Substitutions in a minibinder against C-type lectin domain family 2 member A

The target was C-type lectin domain family 2 member A, from Laurasiatheria.

Target sequence: MECPEKWIGARDKCFYFSDDTRNWTASRRFCSSQRSELAQIDTPEDMKFLKMCTGTSMHWIGLSRALGESWRWTDGATFNAWFEISGNGLFAFLNTDGVSSSRGLVDIKWICSKPRF

Starting binder sequence: SGLSKEDIARIKAGRELQRLSIKAHLLIEDNDFKLSAEQIAELEKFLAKQKKLLAKYPEFDPNIELITKKLIPEQ

In silico complex, binder last:
């Protein structure tokens, strides 16, 4: 299946890169309204593609945790720690060099993803 | 491997722009959006450094100005 207009296909996923900015929770609600999740990054190829497309802007992605607990994807799956998440925050964002974390409160851009099929 | 001097400078500029954006993001959140005058001046220094880099590499979009809008209302 082709990705919707304004979404970009890569391998088995369609991605939406926002032009606007929101906090993490509001970004998640936007992705849900589009029948999608905040970005799931399952492979090194996914990571490379997203880094190439995001440039120097910070983007919320679909990882969060409760205090003292393991990271989880927004669909509920446990993150298997195949990449490092820097910082002590509870919500993850992508930057050019990797993934960092914060309290999820600042308005930055976000990425949604959904299956291409 | 065979990156030109210009390619290396561009990569370093992009990383510096991002480092400043992350510092701004964490500074704002760590203080619950209630920054002192000194901390606002620090954000303005981050913005000024980014503007110098963007003059050389205008294709980058670090997005820090959107982050600071809530703290420095438009005139």
């Amino acid at each position: 299946m082709e990705c919707p207009e304004k979404w970009i296909g890569a391998r088995d996923k369609c991605f939406y890169f926002s032009d606007d900015t929101r906090n993490w929770t509001a970004s998640r609600r936007f992705c849900s309204s589009q029948r999608s999740e905040l970005a799931q990054i399952d492979t090194p190829e996914d990571m490379k593609f997203l880094k190439m497309c995001t440039g120097t802007s910070m983007h919320w992605i679909g990882l969060s945790r409760a205090l003292g607990e393991s990271w989880r994807w927004t669909d509920g799956a446990t993150f298997n720690a195949w990449f490092e998440i820097s910082g002590n925050g509870l919500f993850a964002f992508l930057n050019t060099d990797g993934v960092s974390s914060s309290r999820g409160l600042v308005d930055i851009k976000w990425i949604c993803s959904k299956p291409r099929f | 491997s065979g990156l030109s001097k210009e390619d290396i400078a561009r990569i370093k500029a992009g990383r510096e722009l991002q480092r400043l954006s992350i510092k701004a993001h964490l500074l704002i959140e760590d203080n619950d959006f209630k920054l002192s005058a000194e901390q606002i001046a620090e954000l303005e220094k981050f913005l000024a450094k980014q503007k110098k880099l963007l003059a050389k590499y205008p294709e980058f979009d670090p997005n820090i100005e959107l982050i600071t809008k809530k703290l420095i209302p438009e005139q």

All structures and outcomes described here were predicted by computation, and none was measured in an experiment.

Step 1 substituted R to P at position 15 and S to D at position 21, both in the binder's first helix. R15 had formed a salt bridge with target D97, and S21 had rested against target M58. The variant underperformed the starting design in silico. P15 only grazed target T96, while D21 stayed on M58, joined by binder N63. Likely costs were the lost charge pair, a proline within a helix and a carboxylate beside a nonpolar side chain.

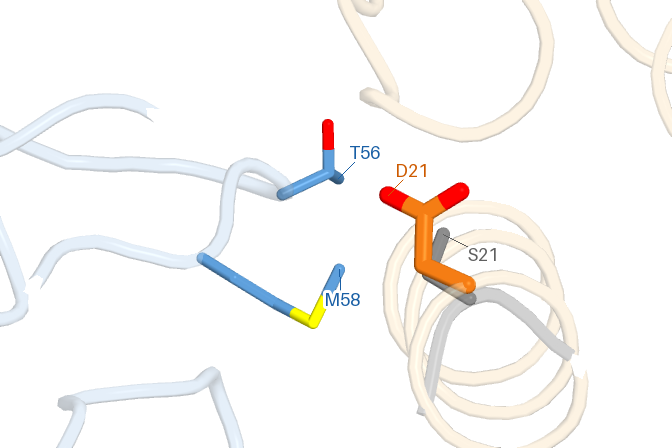
S to D at position 21 near target T56 and M58, with the old side chain gray, the new one orange and target residues blue. The close-ups each come from a single predicted structure, whose polar contacts are dashed; only those that persist from model to model count as bonds in the text.

Step 2 changed D to M at position 61 and K to Y at position 70. Binder loop residue D61 had made backbone hydrogen bonds to target T56 and S57 and a salt bridge with target K109, while K70, in the third helix, had paired with target D107. By the score, the result was inferior to the incumbent, still the starting design. Neither new residue kept a stable contact, and binder S21 and H25 lost some packing, suggesting that the polar links had helped seat the binder.

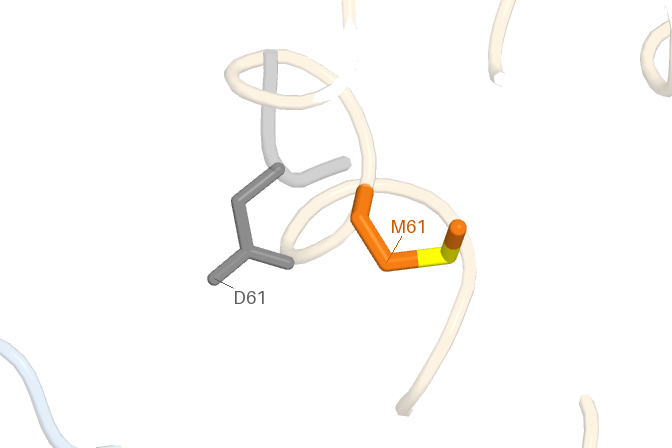
D to M at position 61, with the old binder laid onto the new pose.

Step 3 tried R to Y at position 15 and H to F at position 25. Binder R15 had paired with target D97. H25, in the first helix, had nestled among target M58, W60, F93, S102 and V106, hydrogen bonding to S102. The variant was about level with the incumbent and was not kept. Y15 lay against target T96 and D97, and F25 retained the histidine's packing partners and added target I108. Extra packing may have offset the missing salt bridge and hydrogen bond.

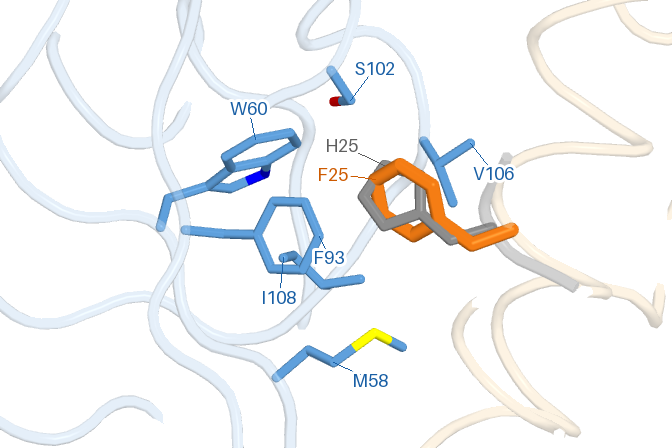
H to F at position 25, among target M58, W60, F93, S102, V106 and I108.

Step 4 combined I to V at position 28, D to P at 32, P to S at 62 and L to F at 66. Binder I28 had touched target V106, and loop residue D32 had paired with target R103. In the third helix, P62 had brushed target T56 and L66 had no regular partner. The set was expected to hurt greatly. No reliable binding arrangement emerged, so new contacts could not be read. The proline may have distorted the loop while removing its salt bridge.

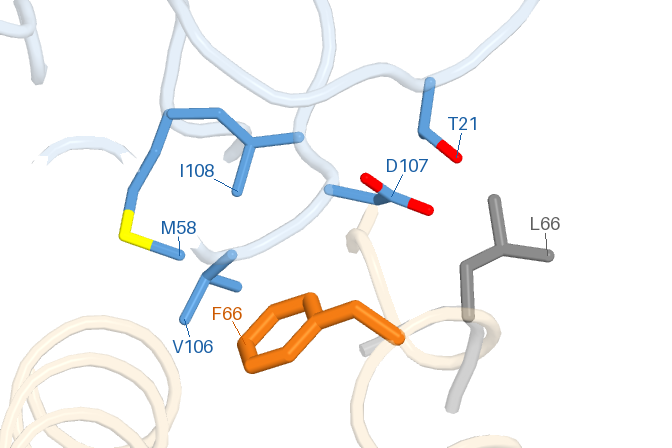
L to F at position 66, with target T21, M58, V106, D107 and I108.

Step 5 introduced R to Y at position 15, F to Y at 33, D to G at 61 and L to V at 66. Binder R15 and D61 had paired with target D97 and K109, loop residue F33 had covered target L105 and V106, and L66 had lacked a steady contact. This variant underperformed by a wide margin in silico and could not be placed with confidence. Since Y15 had appeared without net harm in step 3, suspicion fell on the others, particularly the flexible glycine in a hydrogen-bonded loop.

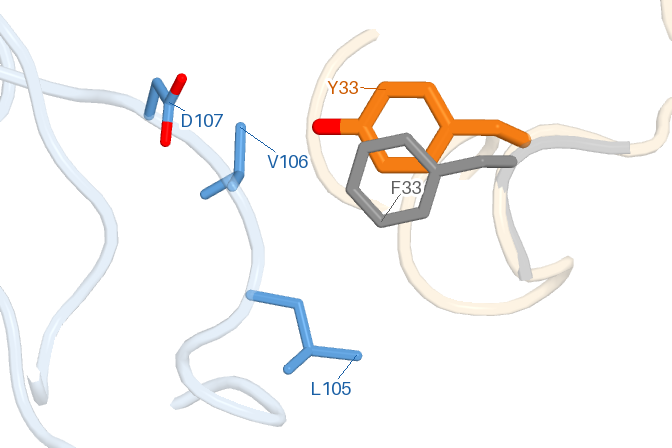
F to Y at position 33, beside target L105, V106 and D107.

Step 6 changed I to K at position 22, F to E at 60, N to S at 63 and L to M at 66. Binder I22 had leaned on target F93 and N95, and F60 on target T56. N63 had skimmed target S57 and K109, and L66 had no partner. The design was far inferior by the score. Its position on the target was uncertain, plausibly because charged groups, which are costly to bury, had replaced hydrophobic interface residues.

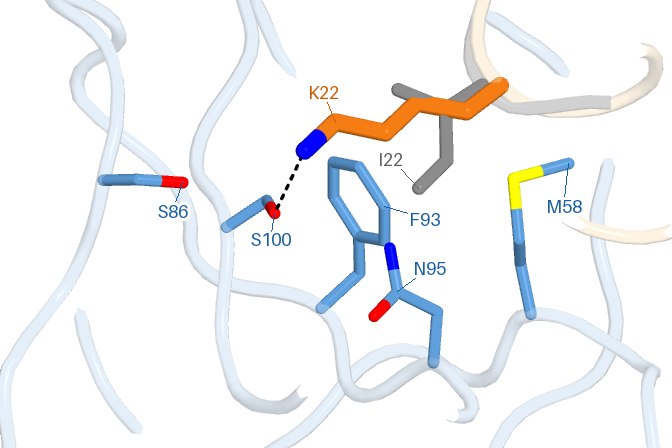
I to K at position 22, near target M58, F93, N95 and S100.

Step 7 paired F to A at position 60 with K to P at position 70. Binder F60 had met target T56, and K70 had formed the salt bridge with target D107. Together the substitutions were expected to hurt severely. The prediction gave no dependable complex. Removing an aromatic ring and putting proline in the third helix could each have unsettled the binder's fold.

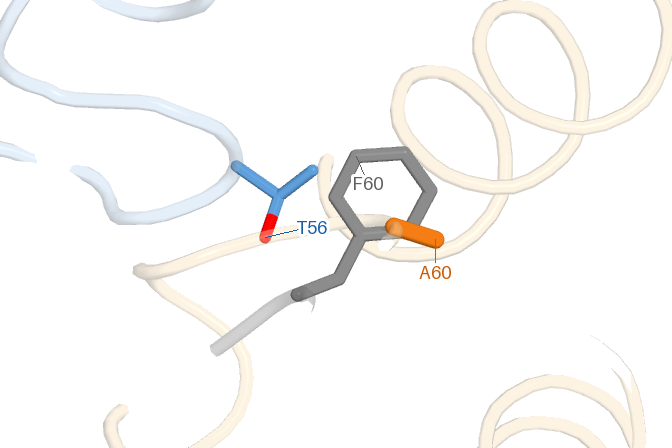
F to A at position 60 near target T56, with the variant laid onto the earlier design's pose.

Step 8 combined D to E at position 7, H to M at 25, I to P at 64 and E to Y at 65. Of these binder residues, only H25 had engaged the target steadily, in the patch around target F93 and V106. The variant greatly outperformed the incumbent in silico and replaced it, carrying all four substitutions forward. M25 pressed against target F93 and V106, P64 reached target T56, and E7 and Y65 made no lasting contact. Binder Q18 and I22 gained contact with target M58 as S21 lost it. Flexible, nonpolar methionine may have suited the hydrophobic patch, and proline is often tolerated near the start of a helix, but no single substitution could be credited.

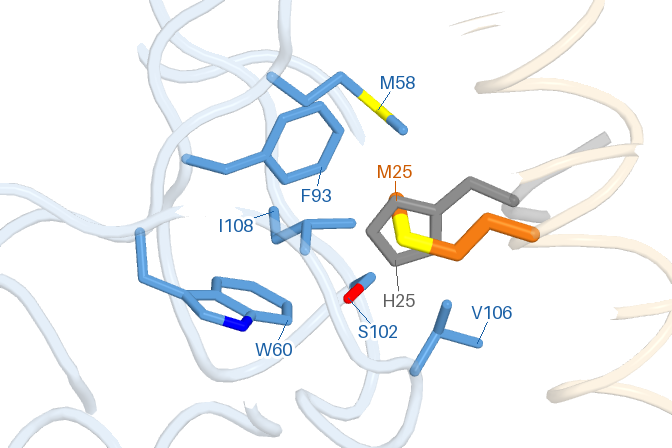
H to M at position 25, among target M58, W60, F93, S102, V106 and I108.

Step 9 substituted Q to T at position 18 and A to P at position 37. Binder Q18, in the first helix, had hydrogen bonded to the backbone of target T56, S57 and T96 and also touched target M58 and N95. A37, in the second helix, had no stable target contact. The design was superior by the score and became the incumbent, with both substitutions retained. T18 kept a hydrogen bond to target T96 and contact with N95, while P37 stayed off the interface. Binder M25 now reached target I108, and S21 returned to target M58. The reduced contacts at position 18 did not explain the gain, which may have come from altered seating or from the proline.

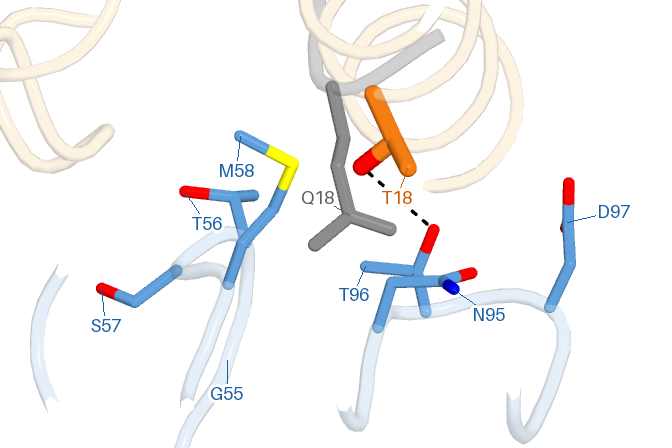
Q to T at position 18, near target T56, S57, M58, N95 and T96.

Step 10 tried T to Q at position 18 and L to D at position 26. Binder T18 had engaged target N95 and T96, and L26 had lain against target S102. The pair underperformed in silico. Q18 recovered its hydrogen bonds to the target backbone, but D26 held no contact. The lost leucine packing, or aspartate's low helix propensity, was a plausible cause.

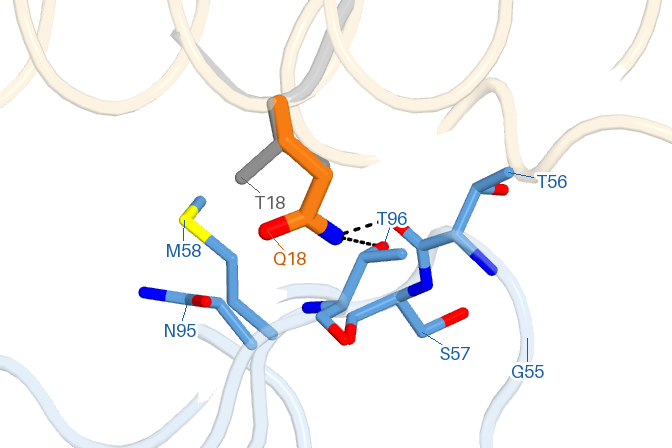
T to Q at position 18, with target T56, S57, N95 and T96.

Step 11 changed T to Q at position 18 and S to A at position 21. Binder T18 had bonded to target T96, and S21 had touched target M58. The score was essentially unchanged, and the incumbent stayed. Q18 again reached the target backbone and A21 remained on M58, with packing both gained and lost elsewhere. Either small side chain seemed acceptable at position 21.

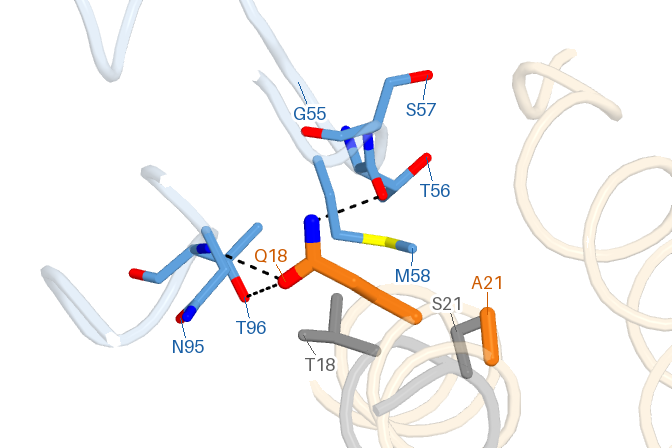
T to Q at position 18 and S to A at position 21, near target T56, M58, N95 and T96.

Step 12 joined T to Q at position 18 with I to V at position 28. Binder T18 had contacted target N95 and T96, whereas I28 by now only brushed target V106. The changes were expected neither to help nor to hurt appreciably, and were not kept. Q18 bonded to the backbone of target T56 and T96, and V28 had no steady partner. With step 11, this suggested that glutamine and threonine served comparably, and pointed to D26 as the liability in step 10.

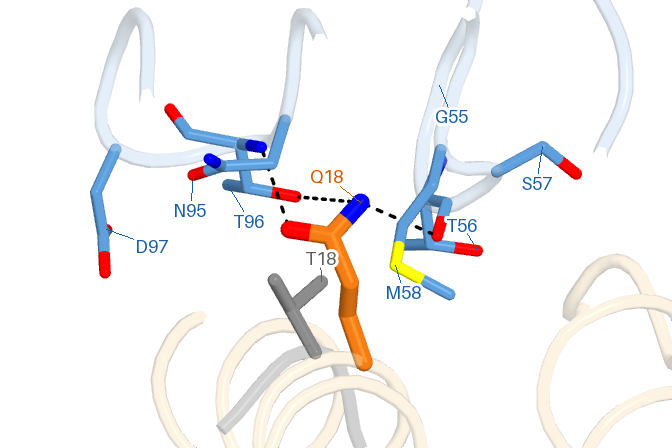
T to Q at position 18, beside target T56, M58, N95 and T96.

Step 13 introduced I to N at position 22, M to H at 25, F to H at 60 and I to T at 67. Binder I22 had rested on target F93, and M25 had spanned target M58, F93, S102, V106 and I108. F60 had met target T56, and I67 target T21 and D107. In silico, the variant underperformed drastically. No trustworthy placement was found, probably because several hydrophobic interface residues had become more polar at once.

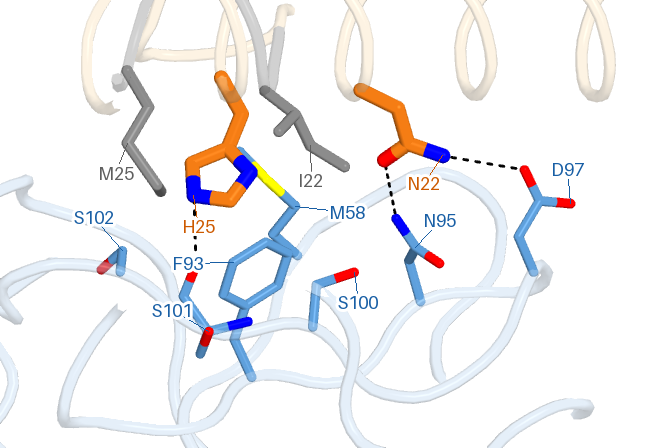
M to H at position 25 and I to N at position 22, near target M58, F93, N95 and S102.

Step 14 substituted M to L at position 25 and L to A at position 26. Binder M25 had stretched across the hydrophobic patch, with L26 next to it on target S102. The result was far inferior by the score. L25 touched only target F93 and V106, A26 had no stable contact, and binder E29 lost its hydrogen bonds to the backbone of target G104 and L105. M25 had shown equally narrow packing in step 8, so reach alone was an unlikely explanation. Leucine's branching or the shorter side chain at 26 may have shifted the helix and disturbed E29.

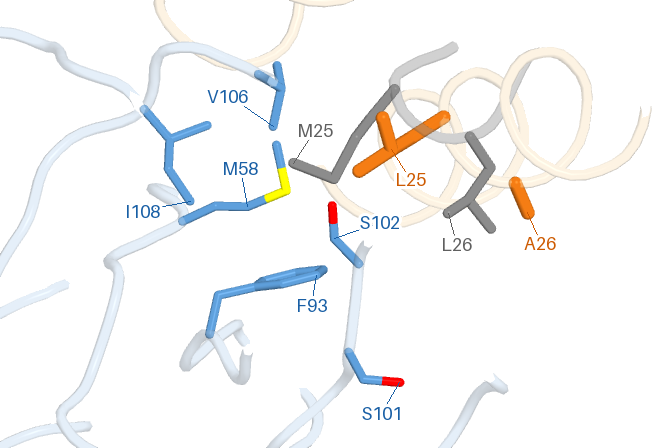
M to L at position 25 and L to A at position 26, with target M58, F93, S102, V106 and I108.

Step 15 combined E to L at position 16, L to F at 17, T to Q at 18 and I to V at 22. Binder E16 had lacked a partner, L17 had grazed target T56, T18 had engaged target N95 and T96, and I22 had met target F93. The combination was expected to hurt. L16 and F17 added no contacts, Q18 bonded to the backbone of target G55 and T96, and V22 touched target M58, F93 and N95. Binder R19 gained a salt bridge with target D97, while M25 lost target I108 and P64 lost target M58. These mixed changes gave no clear explanation.

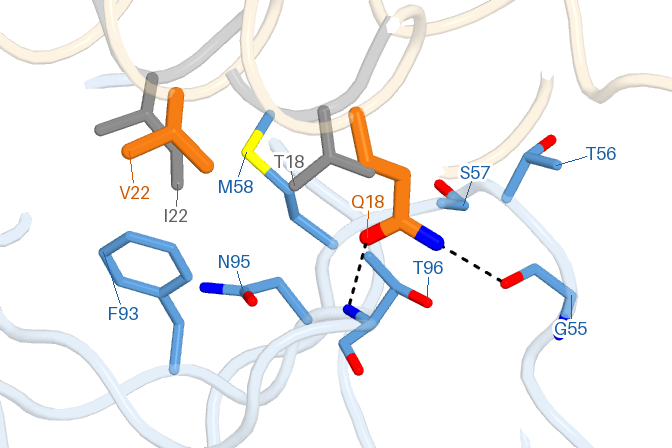
T to Q at position 18 and I to V at position 22, near target G55, T56, M58, F93, N95 and T96.

Step 16 changed R to K at position 15, L to E at 17, S to W at 21 and I to L at 22. Binder R15 had paired with target D97 and L17 had skimmed target T56, while S21 and I22 had sat against target M58 and F93, respectively. The design underperformed heavily in silico, and its binding arrangement was unresolved. Tryptophan may have been too bulky for the space beside M58, although it was not tested alone.

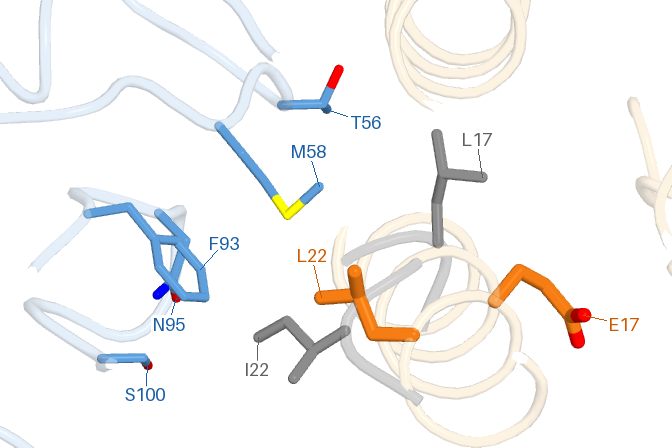
I to L at position 22 and L to E at position 17 near target T56, M58, F93 and N95, with the variant laid onto the earlier design's pose.

The best design was that of step 9, far superior to the start by the score and with a confidently predicted interface. It carried E7, T18, M25, P37, P64 and Y65.

Final binder sequence: SGLSKEEIARIKAGRELTRLSIKAMLLIEDNDFKLSPEQIAELEKFLAKQKKLLAKYPEFDPNPYLITKKLIPEQ

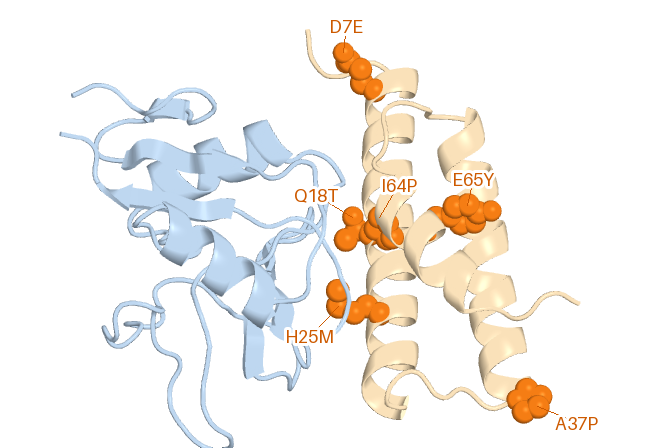
The whole final complex, with the target pale blue, the binder pale orange and side chains that differ from the start as orange spheres.

The predictions favored a binder whose first helix laid nonpolar side chains over target M58, F93, V106 and I108. Methionine at binder position 25 formed the center, flanked by isoleucine at 22, leucine at 26 and a small residue at 21. Polar contacts bordered this patch: threonine or glutamine at 18 bonded to target T96, binder E29 bonded to target S102 and the backbone from R103 to V106, and binder R15 and D32 paired with target D97 and R103. Binder F33, F60, P64 and I67 extended the packing, and D61 hydrogen bonded to target T56 and S57.

Because substitutions always came in groups, the warnings for individual positions remained inferences. The predictions disfavored variants with charged or polar residues at binder positions 22, 60 and 67, aspartate or tryptophan at 21, leucine at 25, loss of L26 or D61, or proline in place of the charged residues at 15, 32 and 70.